# Mutating a minibinder against a bacterial RES domain-containing protein

The target is a bacterial RES domain-containing protein.

Target sequence: MIHDRDLVDRLSELPTESFSGEVFRATGFSVDSTAPSINGGRWAPKPDGDPGIYVLYTSLERDGALAEVCSFLADFTPIPGKRPIKVSRLAVSTSRTLRLARTDLSRLGVDFECYGKRDYGRSQEIGAAISFLGLDGLIAPSARWSCDNLIIFTDNHSLTDQLEVIDHEMVEWREWAEANGFISPVGPRRS

Starting minibinder sequence: MYDYSPEMKERLKDPEFRQEHAELAEETAGDPAAIRAAGEELGKLDPEYMYYWIDVLFEKNIYTQ

All structures and effects on binding described here are computational predictions, not measurements.

## Glu40→Asn

What happens when Glu40, in the binder's third helix, becomes a shorter, neutral asparagine?

Result: The mutation is expected to enhance affinity. Both side chains rest against the target's Phe76 and Thr77 and hydrogen-bond to the Thr77 backbone, so the contacts do not explain the gain. This variant becomes the parent sequence, on which further mutations are built.

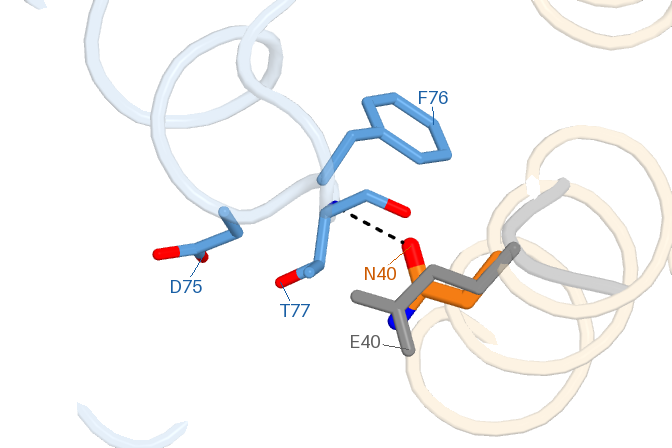
Glu40→Asn beside target Asp75, Phe76 and Thr77, with the old side chain in gray, the new one in orange and target residues in blue. Here and below, any dashes link polar atoms that lie close in one sampled model; some don't hold up in repeat predictions, and the text doesn't count them.

## Asn40→Gly

What if the same position has no side chain at all?

Result: Computed binding goes down. Glycine loses the hydrogen bond to target Thr77 and the contact with target Phe76. Its flexibility may also destabilize the helix. The parent sequence keeps Asn40.

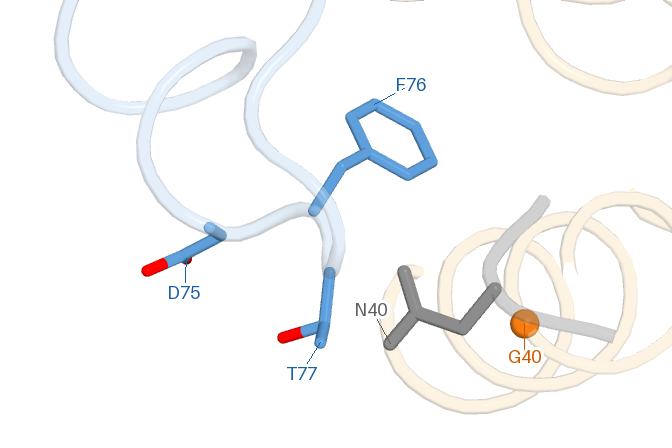
Asn40→Gly with target Asp75, Phe76 and Thr77.

## Tyr51→Leu + Leu57→Phe

How does the binder's fourth helix respond to losing an aromatic ring at one position and gaining one at another?

Result: This variant is expected to be a weaker binder. Leu51 keeps the tyrosine's backbone hydrogen bond to target Arg83 but loses its contact with target Pro80. Leu57 lies against target Phe72, whereas the larger Phe57 finds no steady partner. New contacts from binder Glu59 to the target's Gly28–Ser30 loop apparently do not compensate. Either mutation could be responsible, and neither is kept.

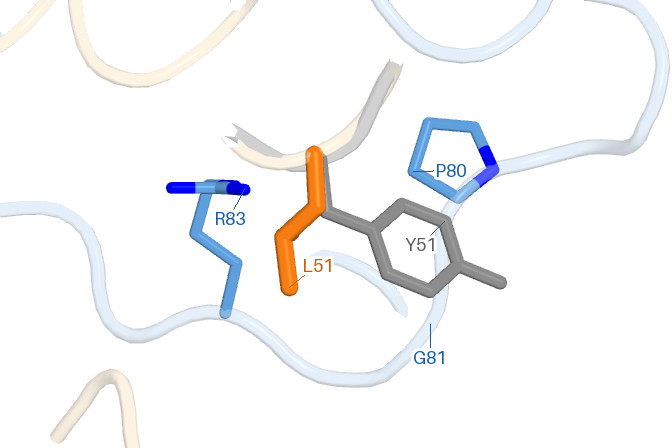
Tyr51→Leu with target Pro80, Gly81 and Arg83.

## Gly39→Val + Asn61→Lys

What comes of a branched side chain in the binder's third helix and a positive charge in its C-terminal tail?

Result: A large predicted loss, and the pair is dropped. In the parent sequence, Gly39 just grazes target Phe76, while Asn61 hydrogen-bonds to target Arg25 and the backbones of target Ala35 and Pro36. The variant cannot be placed reliably on the target, so its contacts are unknown. Valine may crowd the interface, or lysine may disrupt those hydrogen bonds and repel Arg25.

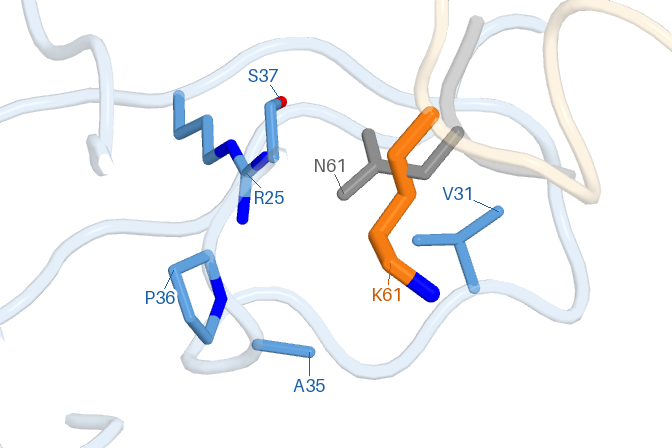
Asn61→Lys with target Arg25, Val31, Ala35, Pro36 and Ser37.

## Tyr51→Glu

How does an acidic side chain fare at position 51 of the fourth helix?

Result: The mutation is predicted to strengthen binding. Glu51 preserves the tyrosine's contact with target Pro80 and its backbone hydrogen bond to target Arg83. It adds a salt bridge to that arginine and a hydrogen bond to the backbone of target Gly81, which binder Tyr2 now also touches. A carboxylate probably suits this loop because it can both pair with a positive charge and accept a backbone hydrogen bond. Glu51 joins the parent sequence.

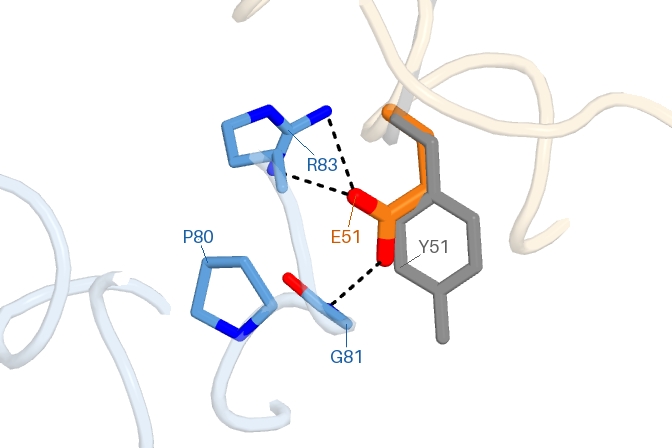
Tyr51→Glu with target Pro80, Gly81 and Arg83.

## Phe58→Leu + Tyr63→Ser

What if aromatic residues in the fourth helix and the tail both become smaller?

Result: Computed binding is about the same. Phe58 touches target Gly28, Val69, Leu73, Arg83 and Ile85, while Leu58 keeps Ile85 and forms a backbone hydrogen bond with Gly28. Ser63 sits against target Tyr57, giving up the tyrosine's contacts with target Ala26, Thr27, Val69 and Phe72. Binder Glu59 gains hydrogen bonds to the backbones of target Phe29 and Ser30, which may offset the losses. The parent sequence stays.

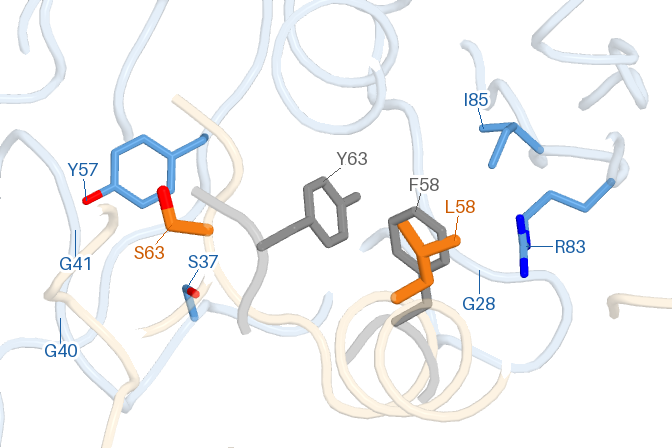
Phe58→Leu + Tyr63→Ser with target Gly28, Ser37, Gly40, Gly41, Tyr57, Arg83 and Ile85.

## Asn40→Glu

With Glu51 in place, what does returning position 40 to glutamate do?

Result: Predicted affinity hardly changes, and Asn40 stays. Glu40 loses the asparagine's hydrogen bond to target Thr77 and only brushes that residue, while binder Arg36 comes close to the like-charged target Arg118. Asparagine's earlier advantage therefore seems to depend on the surrounding sequence, and its hydrogen bond looks dispensable here.

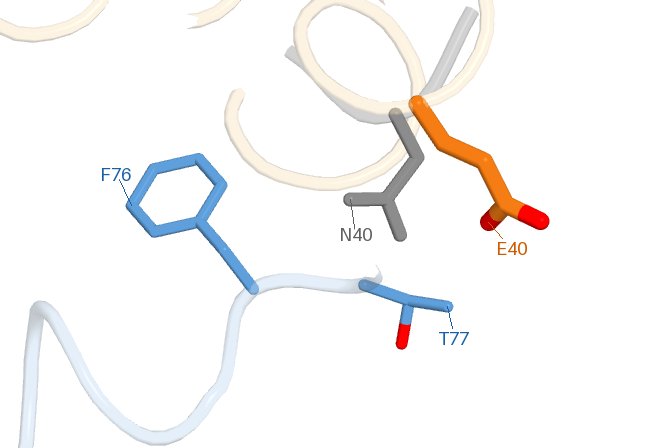
Asn40→Glu with target Phe76 and Thr77.

## Gln65→His

What does a histidine ring do at the binder's last position?

Result: No clear change in affinity is expected. Both residues lie against target Tyr57 and Glu68, and the position's backbone hydrogen bond moves from target Tyr120 to target Arg42. This looks like an even trade, and Gln65 is retained.

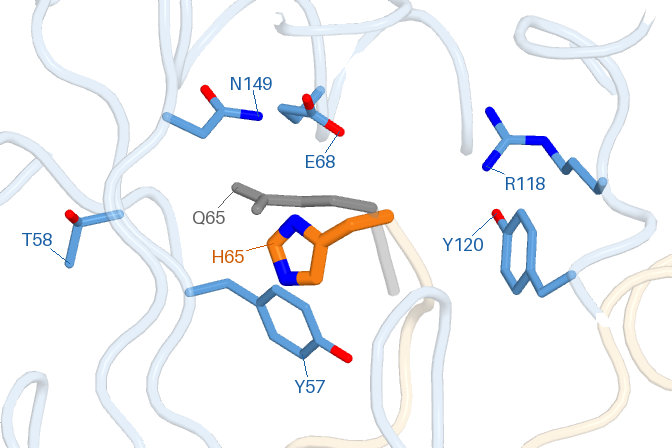
Gln65→His with target Tyr57, Thr58, Glu68, Arg118, Tyr120 and Asn149.

## Phe58→Leu

How does leucine at position 58 behave on its own?

Result: Computed binding holds steady. Of the phenylalanine's partners, leucine retains only target Ile85, and binder Asn61 loses its hydrogen bonds to target Arg25 and Ala35. Binder Glu59 again engages the target's Gly28–Ser30 loop, suggesting that a neighbor can make up for the missing ring. The parent sequence keeps Phe58.

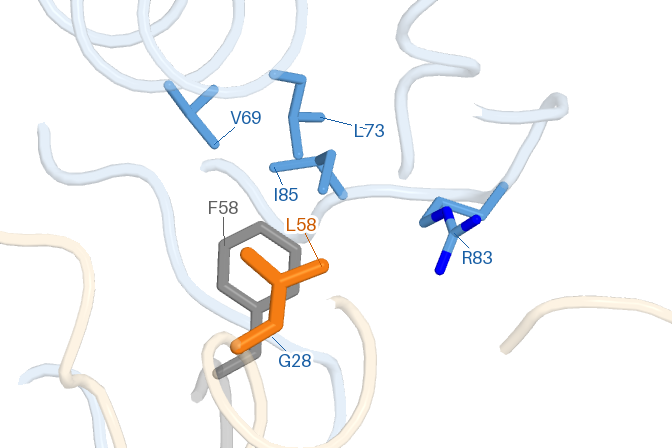
Phe58→Leu with target Gly28, Val69, Leu73, Arg83 and Ile85.

## Tyr63→Ser

And how does serine at position 63 behave on its own?

Result: The variant is expected to bind about as well as the parent sequence. Serine trades the tyrosine's hydrogen bond to target Ala26 and its packing with target Thr27, Val69 and Phe72 for contact with target Tyr57. The backbones of binder Thr64 and Gln65 gain hydrogen bonds to target Arg118 and Arg42, respectively, so the tail seems able to settle in more than one way. Serine is not carried forward.

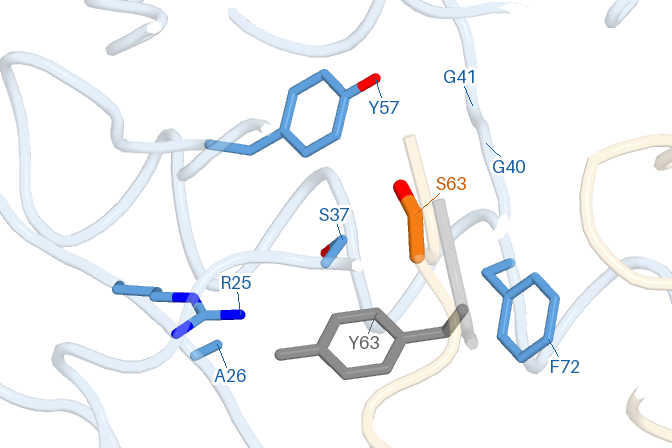
Tyr63→Ser with target Arg25, Ala26, Ser37, Gly40, Gly41, Tyr57 and Phe72.

## Glu26→Asp

What is the effect of shortening an acidic side chain in the binder's second helix?

Result: Predicted binding is essentially unchanged. Either residue makes only glancing contact with target Lys46, so there is probably little to gain or lose while the charge is preserved. Glu26 stays.

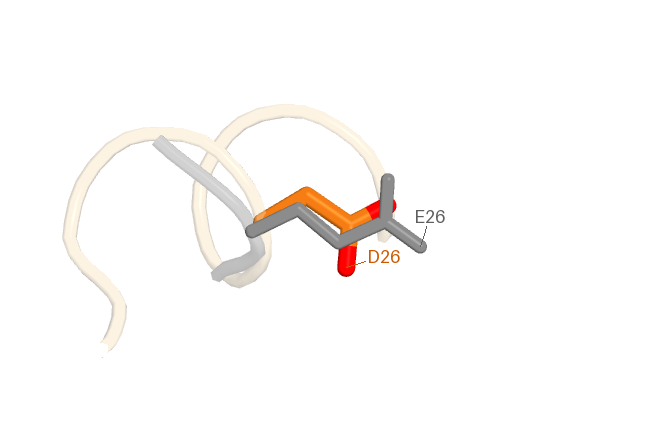
Glu26→Asp, with no target residue near enough to be drawn.

## Pro32→Ala

What if the proline in the binder's third helix becomes alanine?

Result: Neither a gain nor a loss is predicted. Pro32 leans on target Arg118 and Tyr120, whereas alanine reaches only Arg118. The Tyr120 contact appears to contribute little, and the parent sequence is unchanged.

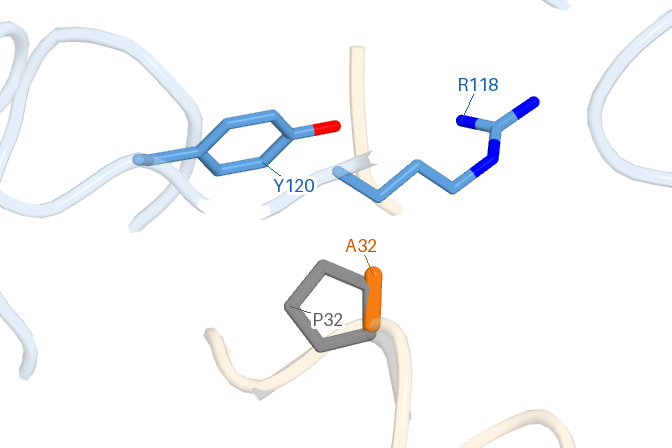
Pro32→Ala with target Arg118 and Tyr120.

## Arg36→Phe + Tyr63→Pro

What comes of an aromatic ring in the third helix together with a proline in the tail?

Result: Computed binding goes up. Arg36 touches target Asp75, while Phe36 also reaches target Phe72, Phe76 and Arg118. Pro63 leaves the tyrosine's partners for target Ser37 and Tyr57. Around it, binder Asn61 and Thr64 gain backbone hydrogen bonds to target Ser37 and Arg118, respectively.

Phenylalanine plausibly suits the aromatic patch and removes a positive charge near target Arg118, while proline may stiffen the tail. Neither is tested alone, so the credit belongs to the pair, and both enter the parent sequence.

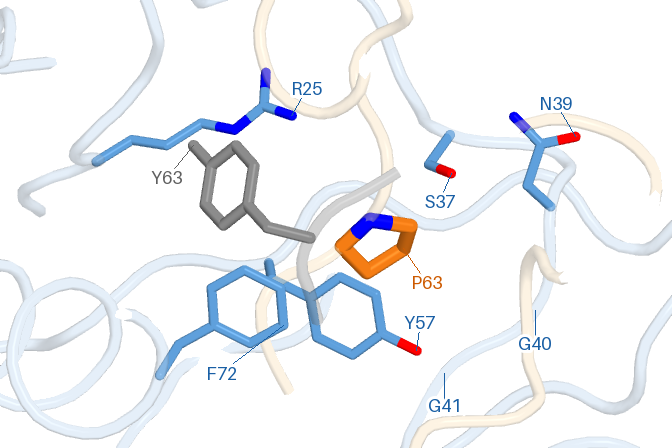
Tyr63→Pro with target Arg25, Ser37, Asn39, Gly40, Gly41, Tyr57 and Phe72.

## Phe58→Leu + Thr64→Val

How does leucine at position 58 combine with a more hydrophobic residue in the tail?

Result: Predicted affinity stays roughly level. Leu58 gives up the ring's packing, including target Leu73 and Ile85, for a backbone hydrogen bond with target Gly28, and binder Glu59 again contacts that loop. Val64, similar in shape to threonine, keeps its contacts with target Val69, Phe72 and Arg118 and adds target Glu68. Neither mutation is adopted.

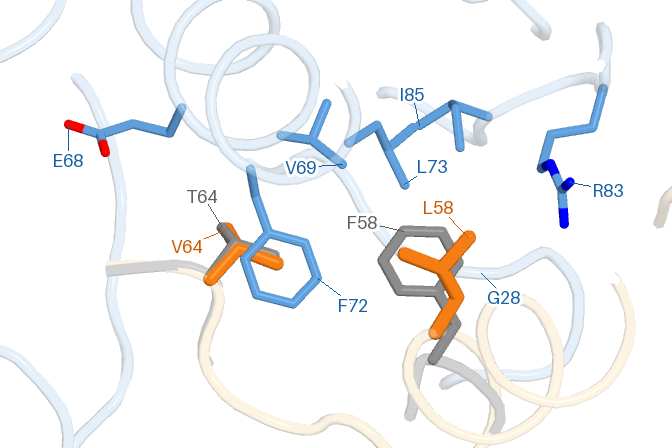
Phe58→Leu + Thr64→Val with target Gly28, Glu68, Val69, Phe72, Leu73, Arg83 and Ile85.

## Glu26→Arg + Ile62→Tyr

What happens when a charge reversal in the second helix accompanies a larger side chain in the tail?

Result: The pair is expected to reduce affinity sharply and is set aside. Position 26 remains peripheral, skimming target Asn39 instead of Lys46. Ile62 rests on target Asn39, but Tyr62 contacts target Phe72 instead. Elsewhere, binder Tyr2 loses target Gly81 and Arg83, and binder Ile54 loses target Leu73. The bulky ring may shift the binder, or arginine may be unfavorable near the target's lysine; this variant cannot separate the two.

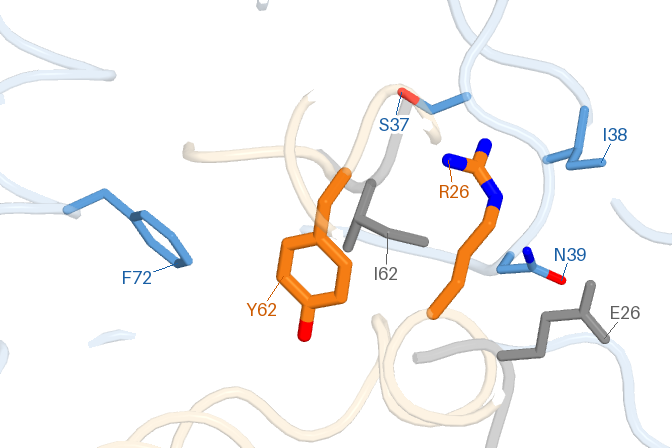
Glu26→Arg + Ile62→Tyr with target Ser37, Ile38, Asn39 and Phe72.

## Asp55→Ser + Glu59→Asp

What if one acidic residue in the fourth helix becomes neutral and another becomes shorter?

Result: Computed binding falls steeply. Asp55 forms a salt bridge with target Arg83, which serine replaces with a hydrogen bond. Glu59 only brushes target Ser30 and Val31, while Asp59 hydrogen-bonds to Ser30. Binder Tyr2 again loses target Gly81 and Arg83. The missing charge pair is a plausible cause, though it is not isolated. The parent sequence keeps Asp55 and Glu59.

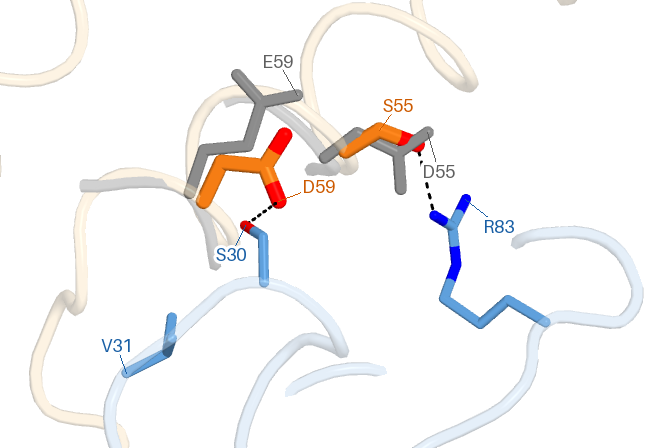
Asp55→Ser + Glu59→Asp with target Ser30, Val31 and Arg83.

## Ala29→Asn + Ile54→Gln

How do polar amides fare in the loop after the second helix and in the fourth helix?

Result: This variant is expected to be a much weaker binder. Ala29 touches target Asn39 and hydrogen-bonds through its backbone to target Lys46. Asn29 scarcely reaches either, and binder Gly30 loses its backbone hydrogen bond with Asn39. Gln54 keeps the isoleucine's contacts with target Phe76, Pro80 and Arg83 but loses Leu73. A displaced loop or a polar group on a largely hydrophobic surface could each be costly. Neither mutation is kept.

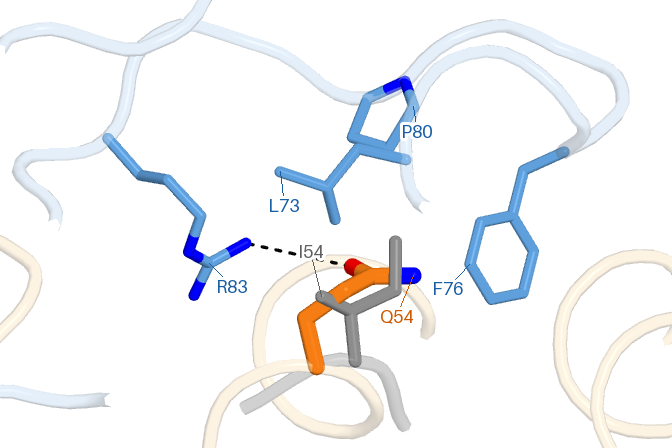
Ile54→Gln with target Leu73, Phe76, Pro80 and Arg83.

## Arg36→Phe + Glu40→Asn + Tyr51→Glu + Tyr63→Pro

The best design of the series carries these four mutations and is predicted to bind far more strongly than the starting sequence, with a confidently modelled interface.

Final sequence: MYDYSPEMKERLKDPEFRQEHAELAEETAGDPAAIFAAGNELGKLDPEYMEYWIDVLFEKNIPTQ

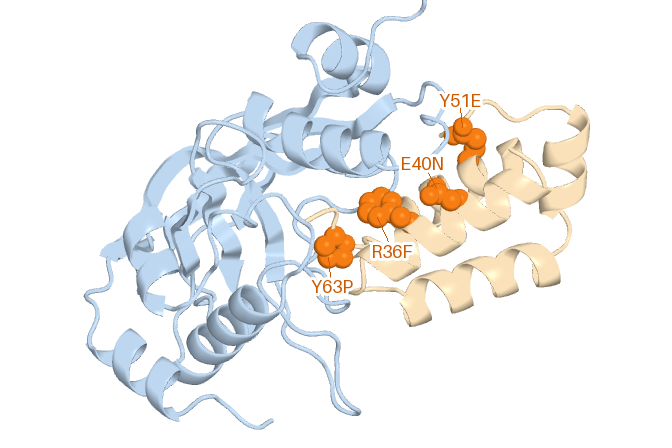
The final complex, with the target in pale blue, the binder in pale orange and side chains that differ from the start as orange spheres.

## What this target wants from a binder

The predictions favor hydrophobic cover for the target's Phe72, Leu73, Phe76 and Pro80, supplied by binder Ile35, Phe36, Met50, Trp53, Ile54, Leu57 and Phe58. Beside this patch, they favor acidic side chains at binder positions 51 and 55, paired with target Arg83.

Along the target's Ala35–Asn39 loop, the preferred binder has small residues at 29 and 30, a hydrogen-bonding Asn61, an aliphatic Ile62 and Pro63, whose predicted gain is shared with Phe36. Asparagine at 40 matches or beats glutamate, depending on context. Binder positions 32, 58, 64 and 65 tolerate the substitutions tried.

The predictions argue against glycine at binder position 40. They also suggest caution with added bulk at 29, 39, 57 or 62, positive charge at 26 or 61, leucine at 51, a polar residue at 54, and a neutral 55 alongside a shorter 59, although each of these warnings comes from paired mutations.